The target is the GST N-terminal domain of glutathione S-transferase 1 from Zea mays.

Target sequence: APMKLYGAVMSWNLTRCATALEEAGSDYEIVPINFATAEHKSPEHLVRNPFGQVPALQDGDLYLFESRAICKYAARKNKPEL

Starting minibinder: GPPPLELFFDLNKQPMSVLIRGIPMTLENAEKIKRVFERAKREGRSPEEVKADLARELGLKSPDQVRIIPLN

Folding the sequences together gives this model.
């Protein structure tokens, strides 16, 4: 299954993470989080990001938050065989 | 070897994130992670101290189940 990148579609932090996943060749989809309904503070999202912030990444059973951490995680898969 | 929990740390500032394997990611555990991080920011705790706090709060057998990953 593809990784899920949760966030606000127009945010710089989401774009930075998506770029890292693209460069790693990762299979992912973007899942928008609705701030108008406070989805970012829902119990469902708080398990993805305990601070109720975006972005958050889901990789199977694993969750990771914070854009710099997500980028570093994505880069570990950026070792294409030459 | 089994995959460790990975604590992402900005060595000049604070813990930034943690990747959790082998325990359920419940709201209770998320709240524990948040408290550990907030204490570390408030008290300037070292990566080793945060690692020990996470192990205690999350019920791990040993701090050795947590690997520190520097972001810088």
């Amino acid at each position: 299954a593809p990784m899920k990148l949760y966030g606000a579609v127009m945010s710089w932090n989401l774009t930075r993470c998506a770029t890292a996943l693209e460069e790693a060749g990762s299979d992912y989809e973007i899942v928008p989080i609705n701030f108008a309904t406070a989805e970012h503070k829902s119990p469902e999202h708080l398990v993805r990001n305990p601070f109720g912030q975006v972005p958050a990444l889901q990789d199977g059973d694993l969750y990771l938050f914070e854009s710099r951490a997500i980028c570093k995680y994505a880069a570990r898969k950026n070792k294409p065989e030459l | 070897g089994p995959p460790p929990l990975e604590l992402f740390f900005d060595l000049n500032k604070q813990p930034m994130s943690v990747l959790i394997r082998g325990i359920p990611m419940t709201l209770e555990n998320a709240e524990k992670i948040k408290r550990v991080f907030e204490r570390a920011k408030r008290e300037g705790r070292s990566p080793e101290e945060v690692k020990a706090d996470l192990a205690r709060e999350l019920g791990l057998k040993s701090p050795d189940q947590v690997r520190i990953i520097p972001l810088n």

Every structure and binding outcome described here is computed, not measured.

Step 1 mutates the binder from A to F at position 30, F to Y at 37, I to Q at 69 and P to Y at 70. It ranks far worse than the starting design, which remains the reference. The small A30 sat against the target's P50, so a ring may crowd that spot, but the new complex is too uncertain to tell.

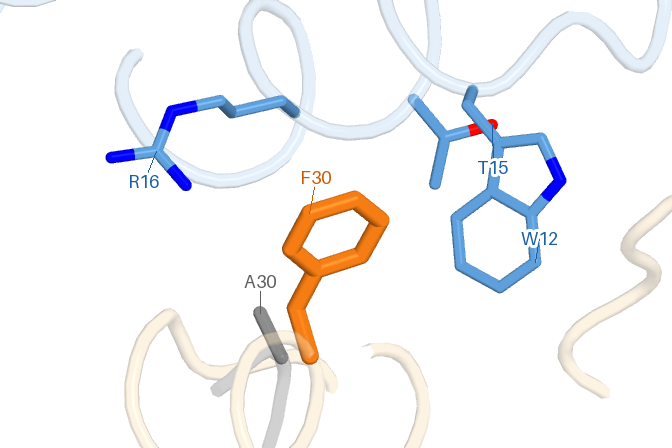
A to F at 30 near target W12, T15 and R16, with the old binder overlaid on the new pose (old side chain gray, new orange, target residues blue). Dashes in these pictures mark polar contacts in a single prediction; only those that persist from model to model count as bonds in the text.

Step 2 tries D to E at position 10, T to W at 26 and P to D at 70, and comes out far behind in the prediction. D10 had formed a salt bridge with target R68, and P70 a backbone hydrogen bond to target K72. The mutant cannot be placed reliably.

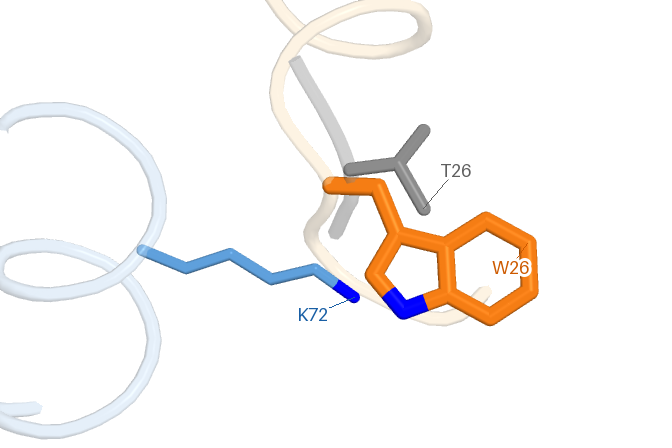
T to W at 26 near target K72, with the old binder overlaid on the new pose.

Step 3, E to D at position 6 and D to Y at 10, is strongly disfavored by the calculation. The original acids paired with target R76 and R68, respectively. Shortening one and removing the other's charge may explain why no convincing complex emerges.

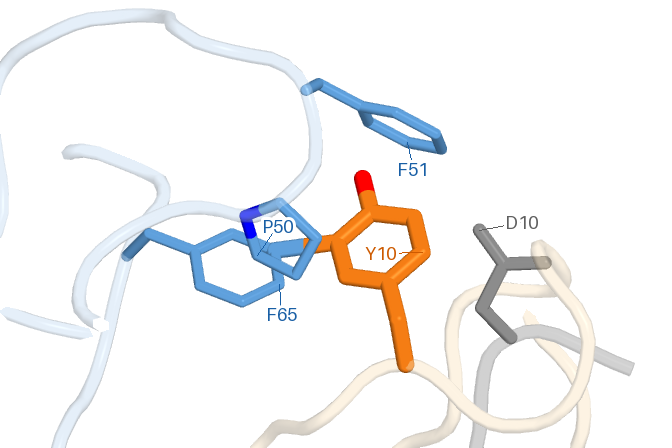
D to Y at 10 near target P50, F51 and F65, with the old binder overlaid on the new pose.

Step 4 pairs S to W at position 17 with I to L at 69 and ranks far worse, with no dependable placement. S17 had hydrogen-bonded to the backbone of target F65, where tryptophan may not fit, while I69 rested against target K72.

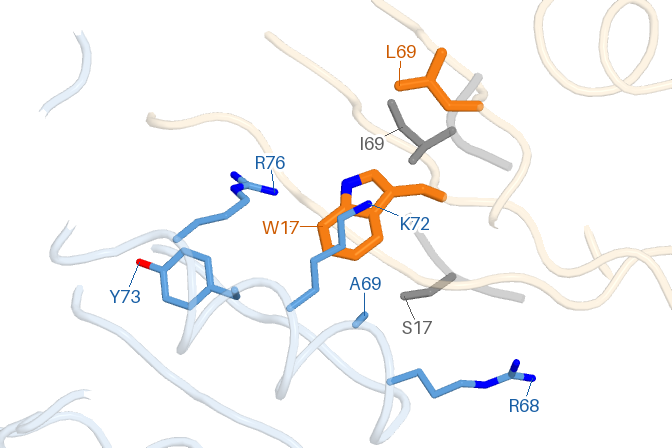
S to W at 17 and I to L at 69 near target R68, A69, K72, Y73 and R76, with the old binder overlaid on the new pose.

Step 5 makes K to G at position 13, M to V at 16, S to A at 17 and I to T at 20. It comes out ahead and becomes the reference. In the binder's second strand, V16 still meets target E66, while A17 gives up serine's hydrogen bond and lies against target F65 and E66. T20 gains a backbone-to-backbone hydrogen bond with target Y63, and G22 bonds to target D61, although P70 releases target K72. Closer strand pairing may be the benefit, but no mutation is isolated.

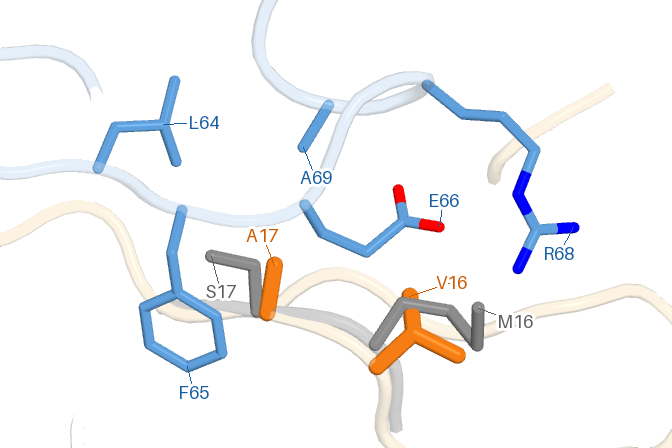
S to A at 17 and M to V at 16, with target L64, F65, E66, R68 and A69.

Step 6, V to I at position 16 and L to I at 19, falls far behind the reference. I16 reaches target R68, and I19 keeps leucine's target partners, L62, L64 and Y73. However, T20 loses its bond to target Y63, suggesting that the altered shapes shift the strand.

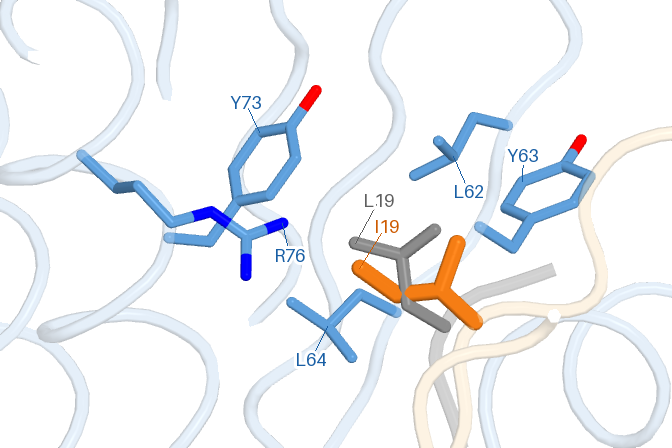
L to I at 19, with target L62, Y63, L64, Y73 and R76.

Step 7 combines A to G at position 17, L to I at 19 and T to Y at 20. The calculation strongly disfavors it. Y20 adds hydrogen bonds to the backbone of target V47 and R48, but G17 only grazes target F65 and E66, and F8 leaves target L64. The lost packing may outweigh the new bonds.

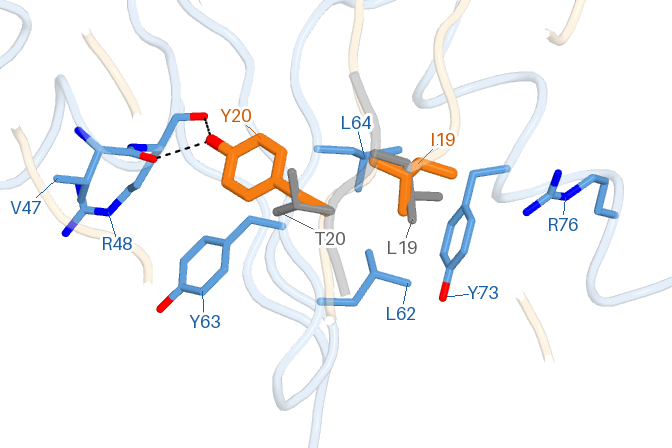
T to Y at 20 and L to I at 19, with target V47, R48, L62, Y63, L64 and Y73.

Step 8 brings E to Y at position 6, R to M at 21, A to W at 30 and P to E at 70, and ranks far worse. W30 reaches target F51 and F65, but the salt bridge to target R76 disappears, along with the hydrogen bonds to target Y63 and D61. Added hydrophobic contact apparently fails to compensate.

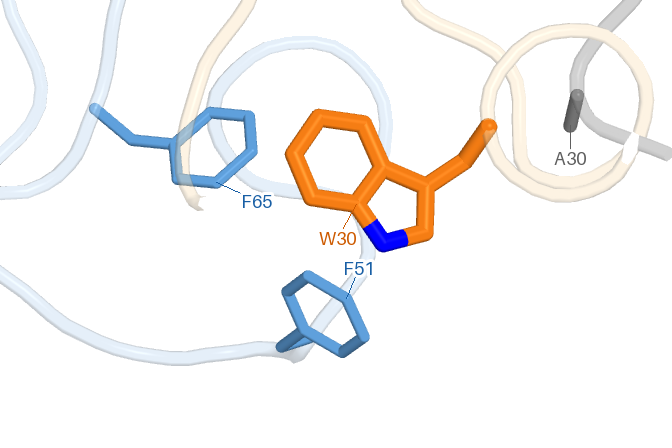
A to W at 30 near target F51 and F65, with the old binder overlaid on the new pose.

Step 9 makes V to A at position 16, V to I at 18, T to P at 20 and A to L at 55. It finishes about level, so the reference stays. Proline has no backbone NH, and the bond to target Y63 is lost. A restored salt bridge between D10 and target R68 may help offset that.

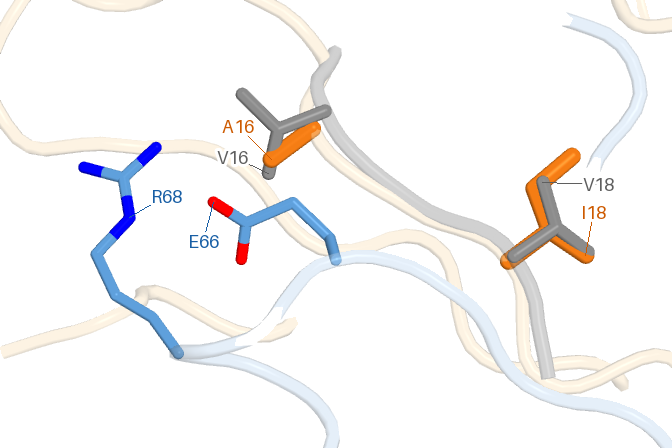
V to A at 16 and V to I at 18, with target E66 and R68.

Step 10 tries P to K at position 3, V to R at 16, G to P at 22 and F to L at 37. It comes out far behind. R16 forms a salt bridge with target E66, but P22 loses glycine's bond to target D61, and L19 slips off target L62. Proline may distort the loop following the strand.

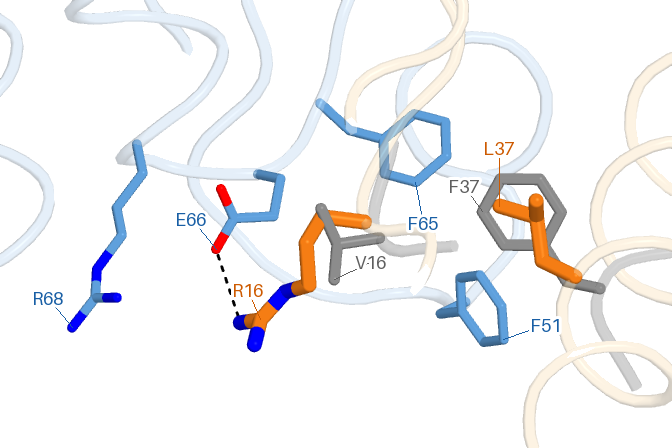
V to R at 16 and F to L at 37, with target F51, F65, E66 and R68.

Step 11, D to Q at position 10 and T to A at 20, is heavily disfavored and yields no trustworthy complex. D10 only brushed target R68, and alanine could in principle keep the backbone bond to target Y63, so the contacts leave this unexplained.

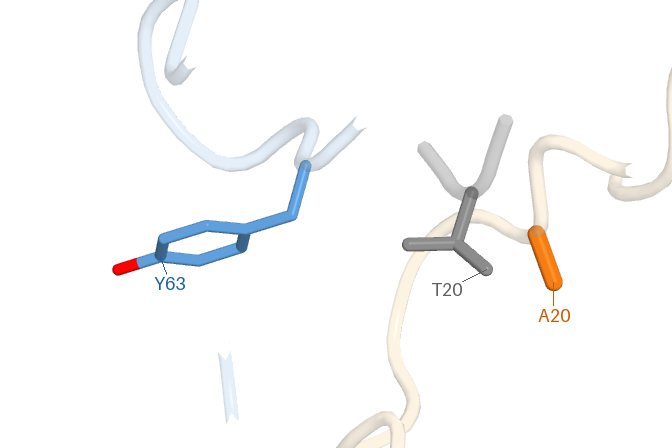
T to A at 20, with target Y63.

Step 12 pairs F to L at position 37 with V to T at 50. It ranks slightly better and becomes the reference. In the binder's first helix, L37 keeps target F51 but loses target F65, and neighboring E38 joins it against F51. P70 regains its bond to target K72. T50 has no stable target contact, though either mutation could account for the small gain.

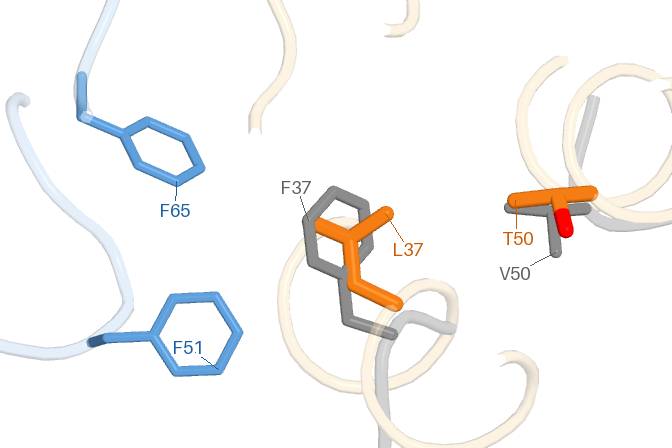
F to L at 37 and V to T at 50, with target F51 and F65.

Step 13 makes K to S at position 61, I to Q at 68 and I to V at 69. The calculation favors it, making it the reference. Of the three, only V69 steadily touches the target, at K72 as before. Elsewhere, G22 now bonds to the backbone of target D61, A17 returns to target E66, and I33 meets target F65, suggesting that the interface settles a little differently.

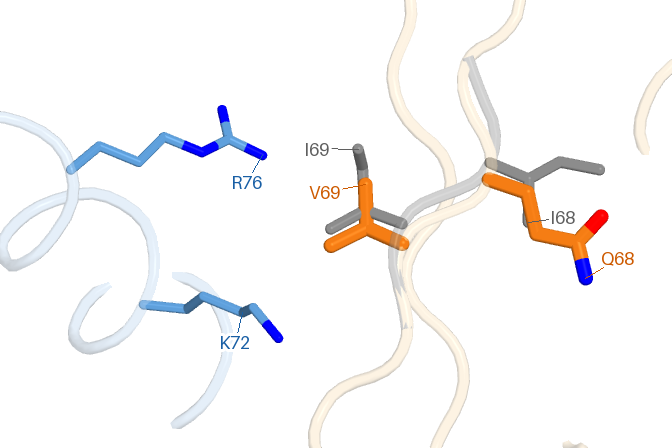
I to V at 69 and I to Q at 68, with target K72 and R76.

Step 14, T to V at position 20, G to Y at 22 and L to V at 37, ranks about the same and is not kept. V20 preserves the backbone bond to target Y63, while Y22 loses the bond to target D61 and V37 falls short of target F65. New packing, including M25 against target V47, may compensate.

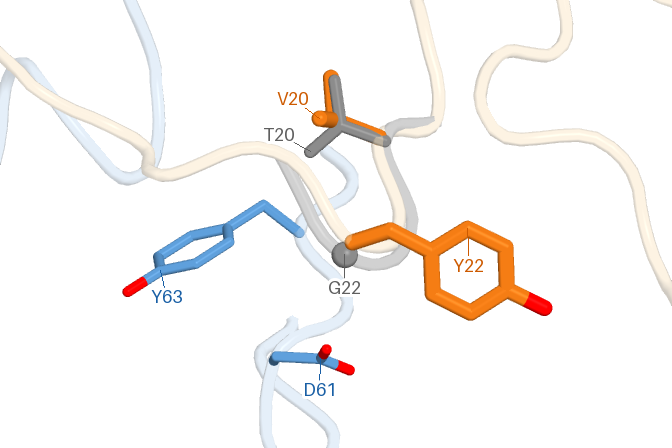
T to V at 20 and G to Y at 22, with target D61 and Y63.

Step 15 combines T to I at position 20, K to R at 34 and L to F at 37, and comes out behind. I20 and F37 retain their predecessors' contacts, but R34 loses target P50, and G22 no longer pairs with target D61. Either loss could contribute.

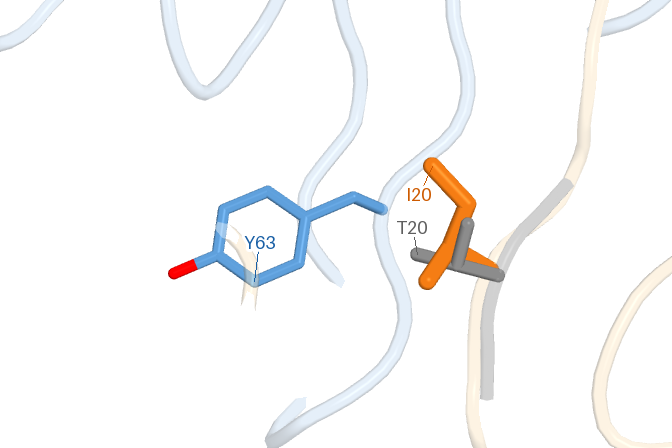
T to I at 20, with target Y63.

Step 16, V to M at position 16 and L to P at 27, is slightly disfavored. M16 extends beyond target E66 to R68 and A69. P27 keeps target V47 but lacks leucine's reach to target P43 and L46, perhaps costing more than methionine adds.

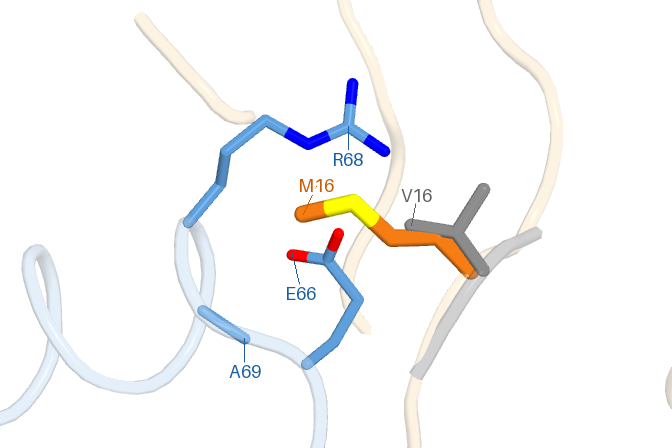
V to M at 16, with target E66, R68 and A69.

Step 17 tries L to F at position 19 and T to F at 20, and ranks far worse. Both rings keep the earlier partners, but V16 leaves target E66, and G22 changes how it bonds to target D61. The extra bulk may displace the strand's ends.

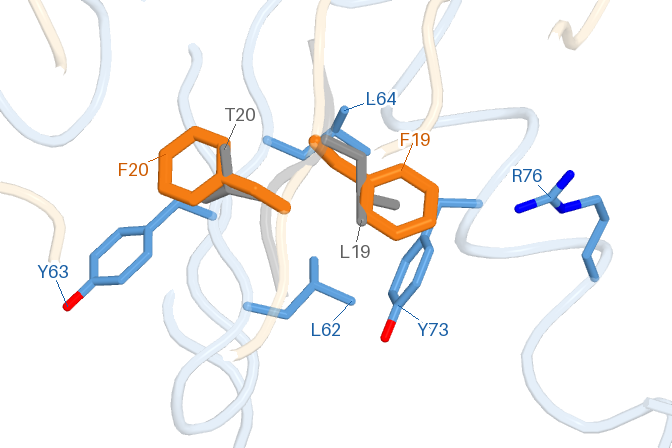
L to F at 19 and T to F at 20, with target L62, Y63, L64, Y73 and R76.

Step 18, T to L at position 20 and I to Y at 23, comes out behind in the prediction. L20 keeps the backbone bond to target Y63, and Y23, like isoleucine, hardly reaches target D61. The cost may be indirect, as L27 loses target V47 and L37 loses target F65.

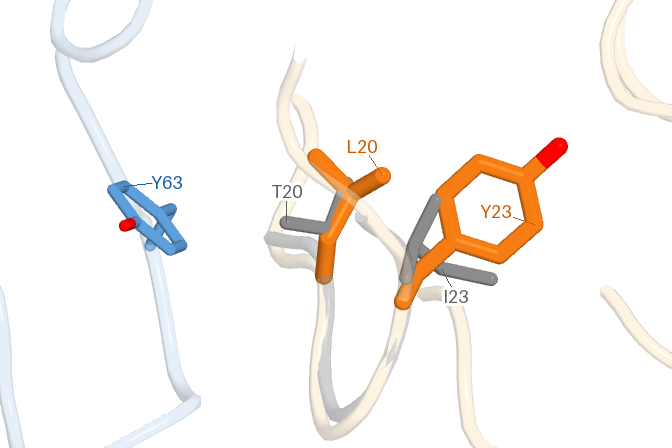
T to L at 20 and I to Y at 23, with target Y63.

The best design overall is the reference from step 13, carrying the mutations of steps 5, 12 and 13. It ranks far better than the start, and its interface is confidently predicted.

Final sequence: GPPPLELFFDLNGQPVAVLTRGIPMTLENAEKIKRVLERAKREGRSPEETKADLARELGLSSPDQVRQVPLN

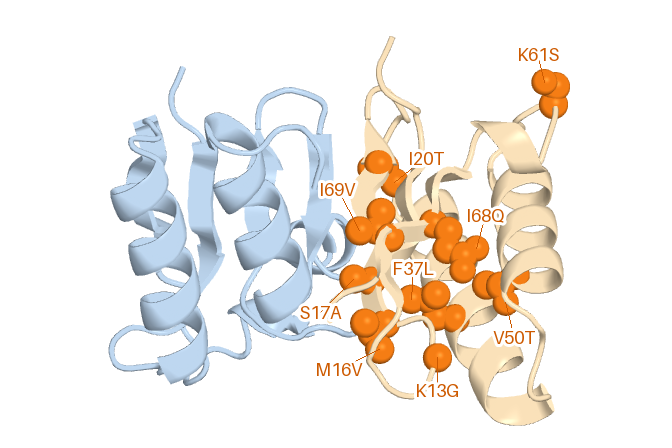
The final complex, with the target pale blue, the binder pale orange and side chains that differ from the start as orange spheres.

For this target, the predictions favor a binder strand lying along target residues 62 to 65, with compact side chains at binder positions 16 and 17 and leucine at 19 facing target L62, L64 and Y73. The backbones of T20 and G22 pair with target Y63 and D61, though designs lacking one or both bonds can rank level.

Around that strand, the favored binder covers target P43, L46 and V47 with L27, and target P50, F51 and F65 with a small A30 and the aliphatic portions of I33, K34, L37 and E38. Aromatic F8 lies against target L64 and A69, acidic E6 pairs with target R76, and V69, P70 and L71 hold target K72.

The calculations argue against tryptophan or glycine at binder position 17, isoleucine or phenylalanine at 19, large rings at 30, and replacing E6 or D10. Each appears only alongside other mutations, so these cautions are inferences.